Side-chain chemistry of a minibinder against ThiS

This site on ThiS, a thiamine biosynthesis protein from an Acidobacteriota bacterium, poses a mixed chemical problem. The target's nonpolar Ala33, Ile40, Val60 and Phe62 lie among charged residues, including Asp30, Arg31, Glu35, Arg43 and Glu58. Covering such a surface takes water away from greasy and polar groups alike, and the polar ones generally need new partners.

Target sequence: MKLEINGEEKSFEWPLTLLSLIEQMGLKPDRVAVELNREIVSRDRWAQTNLADGDRLEIVHFVGGGRNSCSASSAANLDFPPGTPLVTSEIH

Starting binder, 85 residues: MSIKELLERFGNYVDMGGSLETFEMLAALFVEAAREDRRNAREIAKMFRILGYQFVTERIKNPRERREAMRLYDRTTALLRRIAQ

The predicted pose of the binder on its target:
Amino acid sequence: MKLEINGEEKSFEWPLTLLSLIEQMGLKPDRVAVELNREIVSRDRWAQTNLADGDRLEIVHFVGGGRNSCSASSAANLDFPPGTPLVTSEIH
Amino acid sequence: MSIKELLERFGNYVDMGGSLETFEMLAALFVEAAREDRRNAREIAKMFRILGYQFVTERIKNPRERREAMRLYDRTTALLRRIAQ
């Protein structure tokens, strides 16, 4: 089965659900949003949403202040104040 | 701001909880980011369309706030499309 994910074609074995795809990609479901064939699919439907050959997905994985009670990423290892809108934008 | 930084701030707002007030701040953030970085405005608009919808429909539980947030979502996605053209 071939899927277009974020503009790139990738091959997967049938059968496949949105939830199993997210898990195979190593993504945490609470940190992911998915659009399937131009329809945004709520997380509670992912386990029952079957994928078919030629399906088009946009998968957006977001990170955050590392408040997932577990994982270390470089920024999250030092536990900084989460939700601070004044995180300096060093992008000048 | 970078797209990576934008996604990090989105995650921080998700952690604050689902409210209309938080969504208002998210919408303003994405519009400002798209205006500042026209090169990535199309990607930013796509990200808001997907992330914003999930936020409104799955994270805002108060029905009145969700209805108001959905109206803001529709206006914001239309605005982002215009910026991204």

All structures and binding outcomes here were computed, and none was measured.

At the start, binder helix 1 set Leu7, Phe10 and Val14 around target Phe62, while helix 3 crossed the target's strands and made salt bridges. Each step was compared with the reference, meaning the best design up to that point. Both chains have a Glu58, so its owner is always named.

Step 1. With tyrosine in place of both Leu7 and Glu8 in binder helix 1, the design scored below the reference. The pose shifted: position 7 moved from target Phe62 to Val60, and position 8 from target Val63 to Gly65. The larger rings may not have fitted the original arrangement, though neither was tested alone.

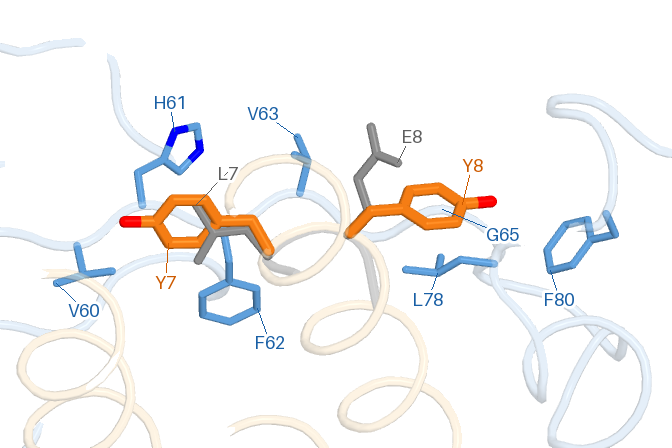
Tyrosine in place of Leu7 and Glu8 near target Val60, Phe62, Val63 and Gly65, with the old binder laid onto the new pose, old side chains gray, new ones orange and target residues blue. Only one of the repeated predictions is pictured each time, with dashes for its possible hydrogen bonds; the text follows the consensus of the predictions, so the two can differ.

Step 2. Leucine in place of Ile50 and methionine in place of binder Glu58, both in helix 3, lowered predicted affinity. Leu50 kept the contacts with target Ala33, Glu35 and Val60 and also reached target Glu58. Met58 lay against target Arg43 and Asp44, but lacked the glutamate's salt bridge and backbone hydrogen bond to Arg43, plausibly the main cost. Binder Glu8 also lost contact with target Val63.

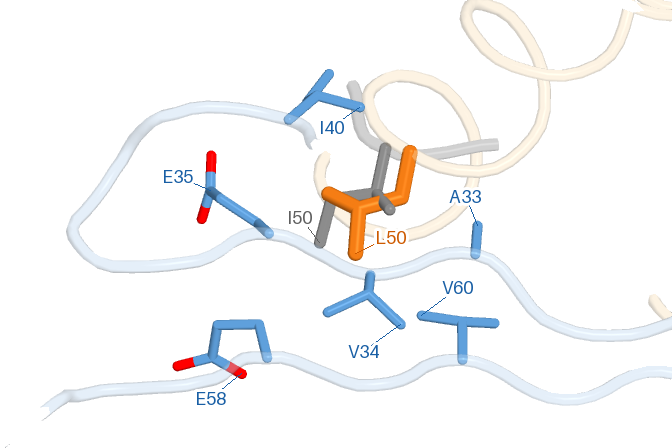
Leucine in place of Ile50, among target Ala33, Glu35, Glu58 and Val60.

Step 3. Glutamine in place of Asp15 in helix 1, with tryptophan in place of binder Glu58, was expected to give a far weaker binder. The old carboxylates had paired with target Arg31 and Arg43, respectively. Removing both may have cost important electrostatic anchoring, but the variant could not be placed reliably, so its contacts were unknown.

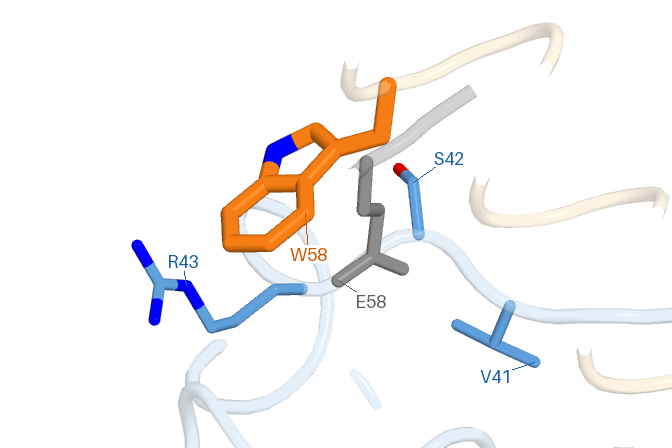
Tryptophan in place of binder Glu58, with target Val41, Ser42 and Arg43.

Step 4. Leucine in place of Glu5 in helix 1 scored about level with the reference and was not kept. Neither side chain touched the target consistently, which may explain the indifference, although the pose did move.

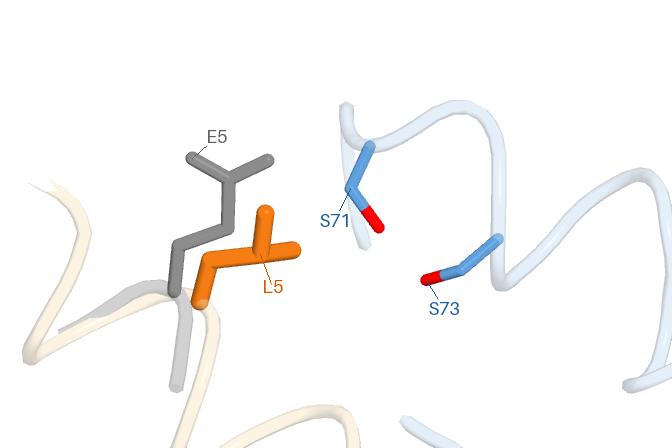
Leucine in place of Glu5, with target Ser71 and Ser73 and the old binder overlaid on the new pose.

Step 5. Valine in place of Phe10 in helix 1 and isoleucine in place of Met47 in helix 3 left predicted affinity essentially unchanged. Val10 still met target Phe62, and Ile47 grazed target Val60, where methionine had made no lasting contact. A smaller residue at position 10 was thus tolerated in this setting, but the pair was not carried forward.

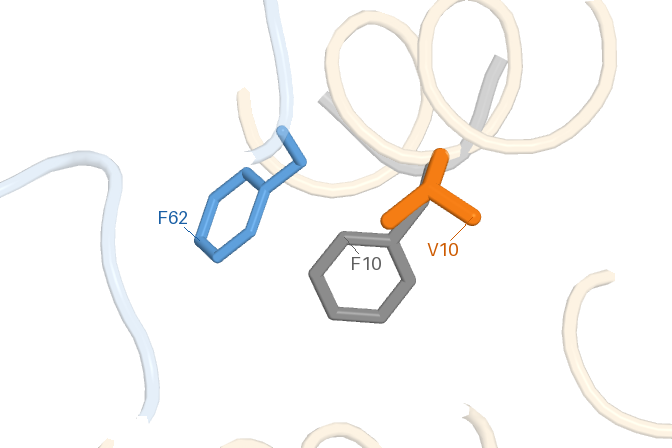
Valine in place of Phe10 beside target Phe62, with the old binder overlaid on the new pose.

Step 6. Aspartate in place of Glu5, together with valine in place of Tyr53 in helix 3, was inferior by the score. Position 5 stayed off the interface. Val53 still touched target Ile40, and binder Ile50 now did too. Valine may have covered Ile40 less fully than the broad ring had, but the contacts did not settle the cause.

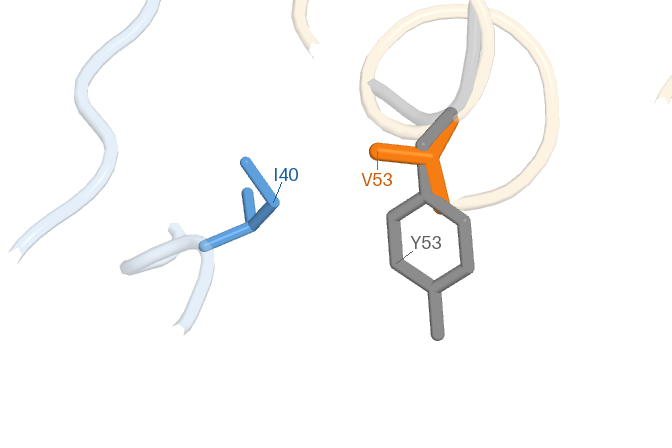
Valine in place of Tyr53 beside target Ile40, with the old binder overlaid on the new pose.

Step 7. Tryptophan in place of Asp15 was predicted to destabilize the complex. The new side chain rested against target Gly65 and Gly66 and hydrogen-bonded to the Gly65 backbone, but the salt bridge to target Arg31 was gone. The charge pair was apparently worth more than added contact with a glycine-rich stretch, which tends to be flexible.

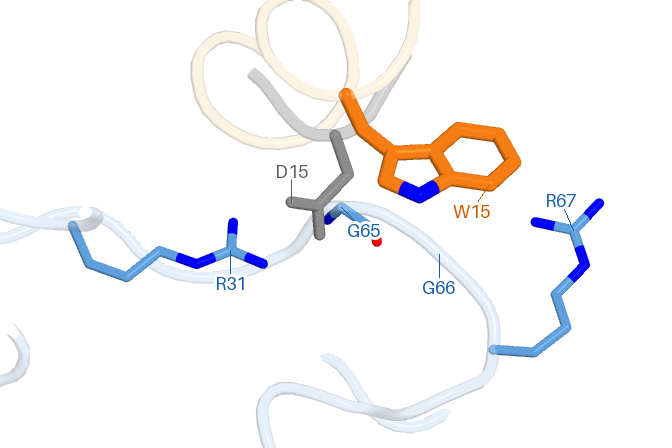
Tryptophan in place of Asp15, near target Arg31, Gly65, Gly66 and Arg67.

Step 8. With tyrosine in place of Phe10 and leucine in place of Thr77 in helix 4, the design scored above the reference and replaced it. Tyr10 lay against target Phe62 just as phenylalanine had, and position 77 had no regular target contact either way, so the contacts left the gain unexplained. Leucine generally suits helices better than threonine, but neither replacement could be credited separately.

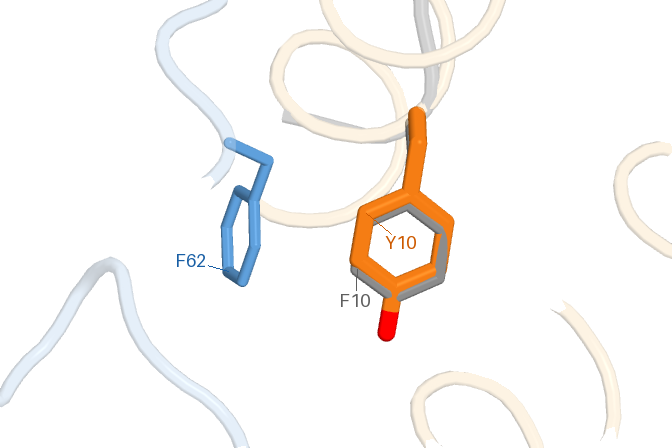
Tyrosine in place of Phe10 beside target Phe62, with the old binder overlaid on the new pose.

Step 9. Isoleucine in place of Leu26 in helix 2 raised predicted affinity and joined Tyr10 and Leu77 in the reference. Neither isomer engaged the target steadily. An indirect effect through the binder's own packing was possible, but the interface offered no explanation.

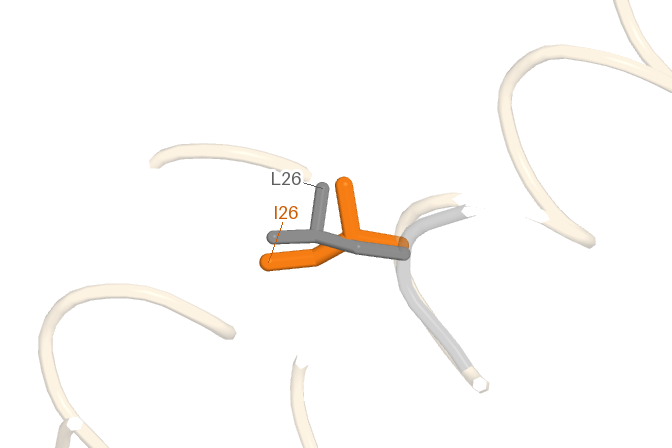
Isoleucine in place of Leu26, with no target residue near enough to draw.

Step 10. Histidine in place of Arg49 and phenylalanine in place of Gln54, both in helix 3, scored far below the reference. Arg49 had formed a salt bridge with target Glu35, whereas His49 only brushed Glu35 and Ile40. Phe54 contacted target Ala33 and Phe62 but could not reproduce glutamine's hydrogen bond to the target Val32 backbone. The binder also shifted, and its Glu58 lost the salt bridge to target Arg43. These polar losses probably added up.

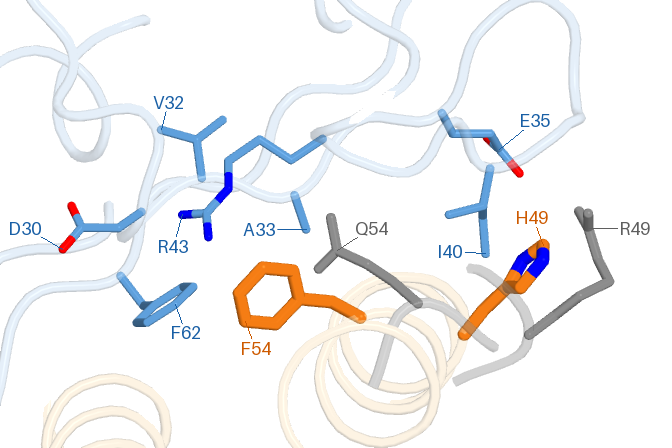
Phenylalanine in place of Gln54 and histidine in place of Arg49, near target Val32, Ala33, Glu35, Ile40 and Phe62.

Step 11. With asparagine in place of Arg49, the design was expected to be a weaker binder. The salt bridge to target Glu35 became a hydrogen bond, and binder Asp15 gained a bond to the target Gly65 backbone. A short neutral amide seemed a poor substitute for a long cation facing this carboxylate, consistent with the result for the mostly uncharged histidine.

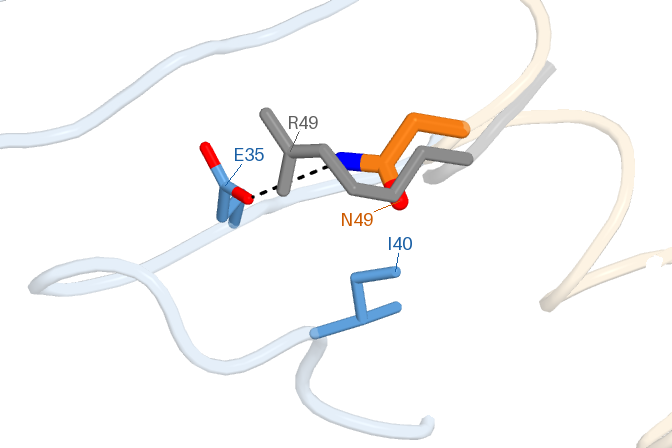
Asparagine in place of Arg49, near target Glu35 and Ile40.

Step 12. Threonine in place of Tyr10, with phenylalanine in place of Lys46 in helix 3, was predicted to destabilize the complex severely. Thr10 no longer held contact with target Phe62. Phe46 stayed against target Glu58 but had no charge to continue lysine's salt bridge. Either loss, or both, could have caused the drop.

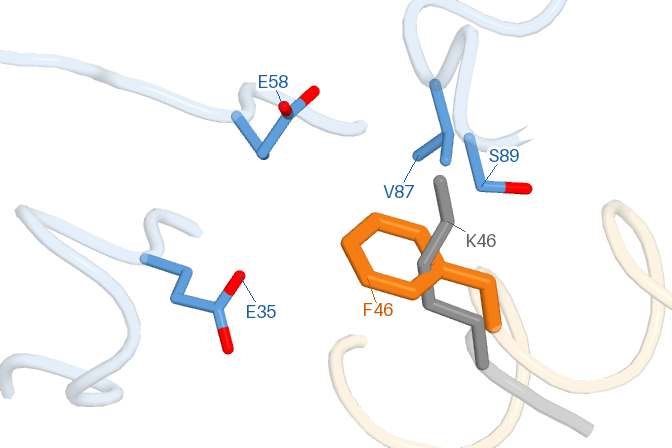
Phenylalanine in place of Lys46, near target Glu35, Glu58, Val87 and Ser89.

Step 13. For methionine in place of Glu8 and serine in place of binder Glu58, predicted affinity was much lower. Position 8 exchanged faint contacts with target Val63 and Gly65 for contact with target Ala72. Ser58 merely skimmed target Ser42, losing the salt bridge and backbone hydrogen bond to target Arg43. Every removal of this glutamate had scored lower, suggesting that it mattered, although another replacement always accompanied it.

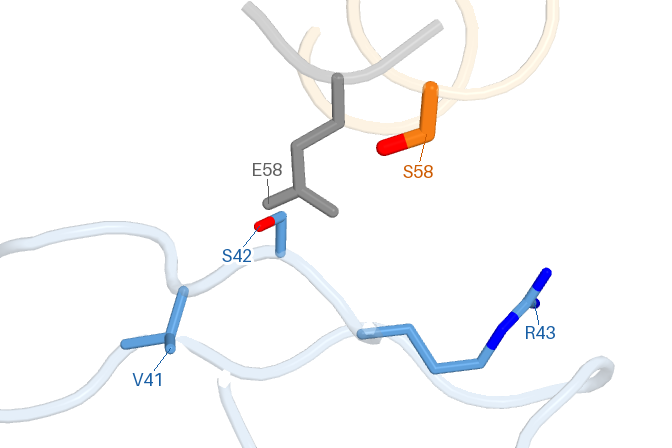
Serine in place of binder Glu58, with target Val41, Ser42 and Arg43.

Step 14. Tyrosine in place of Val14 in helix 1 and alanine in place of Leu51 in helix 3 proved superior by the score, and both entered the reference. Tyr14 kept the contact with target Phe62 and added a hydrogen bond to target Arg43. Leu51 had leaned on target Val60 and Phe62, while Ala51 only grazed Ala33 and Val60. Binder Gln54 also gained a hydrogen bond to Arg43, and binder Ile50 reached target Val34. Binder Arg59 lost its bond to the target Asp30 backbone, but also its potentially repulsive approach to Arg43. The alanine may have made room for the tyrosine, though their effects were not separated.

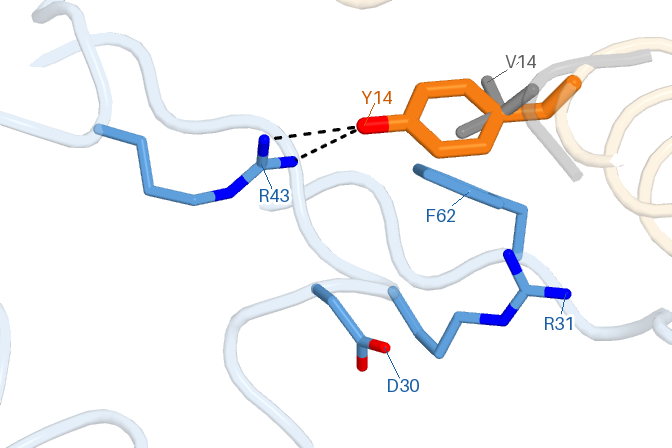
Tyrosine in place of Val14, among target Asp30, Arg31, Arg43 and Phe62.

Step 15. Histidine in place of Ile3 and tryptophan in place of Tyr14, both in helix 1, scored far below the new reference. Position 3 remained off the interface. Trp14 still met target Phe62, but target Arg43 lost its hydrogen bonds with binder positions 14 and 54 and its salt bridge with binder Glu58. Binder Met47 also left target Val60. This suggested that an aromatic ring alone could not stand in for tyrosine's size and hydroxyl.

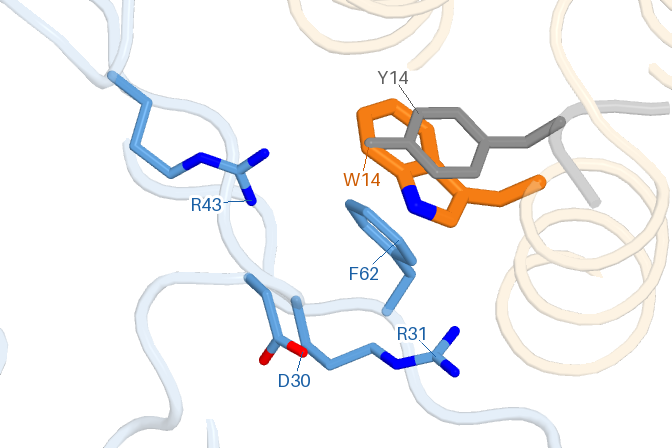
Tryptophan in place of Tyr14, among target Asp30, Arg31, Arg43 and Phe62.

Step 16. Leucine in place of Tyr10 was expected to make a much weaker binder. Leu10 still touched target Phe62, yet binder Tyr14 and Gln54 both lost their hydrogen bonds to target Arg43. Tyr10 may have helped position that network. This would fit the tolerance of valine in step 5, before those bonds existed.

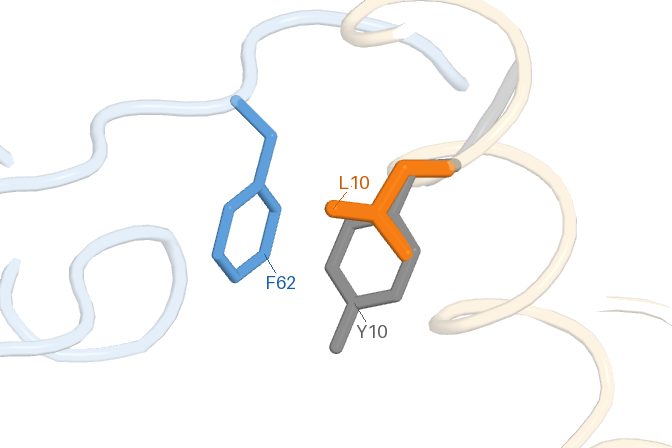
Leucine in place of Tyr10, beside target Phe62.

Step 17. Phenylalanine in place of Gln54, this time alone, lowered predicted affinity sharply. The ring touched target Ala33, Ile40, Val41, Ser42, Arg43 and Trp46, but the hydrogen bonds to the target's Val32 backbone and Arg43 disappeared. Binder Met47, Ile50 and Glu58 also lost contact with target Val60, Val34 and Ser42, respectively. As in step 10, ring contacts apparently could not repay the loss of a well-placed amide.

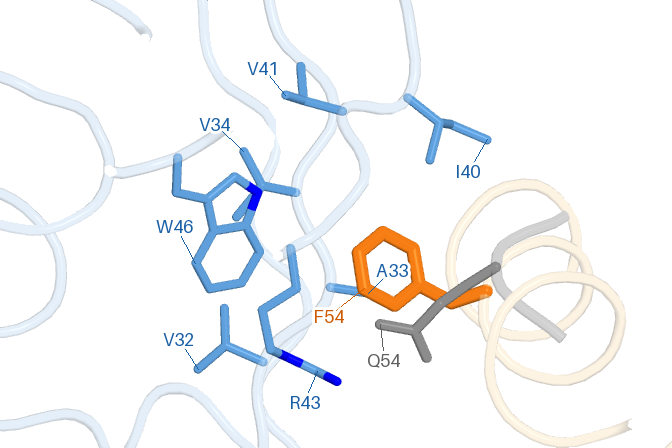
Phenylalanine in place of Gln54, among target Val32, Ala33, Ile40, Val41, Arg43 and Trp46.

The best design overall came from step 14. It carried tyrosine in place of both Phe10 and Val14, isoleucine in place of Leu26, alanine in place of Leu51 and leucine in place of Thr77. It scored far above the start, and its interface was predicted with confidence.

Final sequence: MSIKELLERYGNYYDMGGSLETFEMIAALFVEAAREDRRNAREIAKMFRIAGYQFVTERIKNPRERREAMRLYDRTLALLRRIAQ

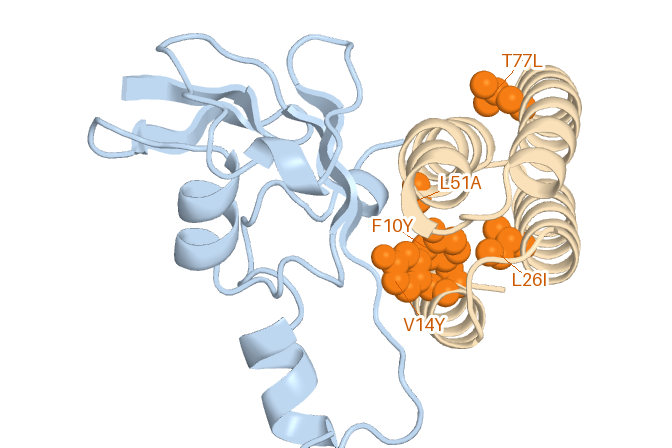
The whole final complex, with the target pale blue, the binder pale orange and the side chains that differ from the start as orange spheres.

The predictions favored a binder that covered the target's nonpolar patches while giving nearby polar groups well-matched partners. Binder Leu7, Tyr10 and Tyr14 surrounded target Phe62, with a small alanine at binder position 51 accompanying the two rings. The binder's nonpolar Met47 and Ile50 covered the strands around target Val60, and its aromatic Tyr53 covered target Ile40. Target Arg43 was best served by the binder's Tyr14 hydroxyl, Gln54 amide and Glu58 carboxylate together, with Gln54 also bonding to the target Val32 backbone.

Elsewhere, the predictions favored complementary charges: binder Asp15 for target Arg31, binder Arg49 for target Glu35 and, on less direct evidence, binder Lys46 for target Glu58. They argued against neutralizing those pairs, exchanging either Tyr10 or Tyr14 once the Arg43 network had formed, or trading a hydrogen-bonding side chain for a bulky hydrophobic one, even when it touched more of the target.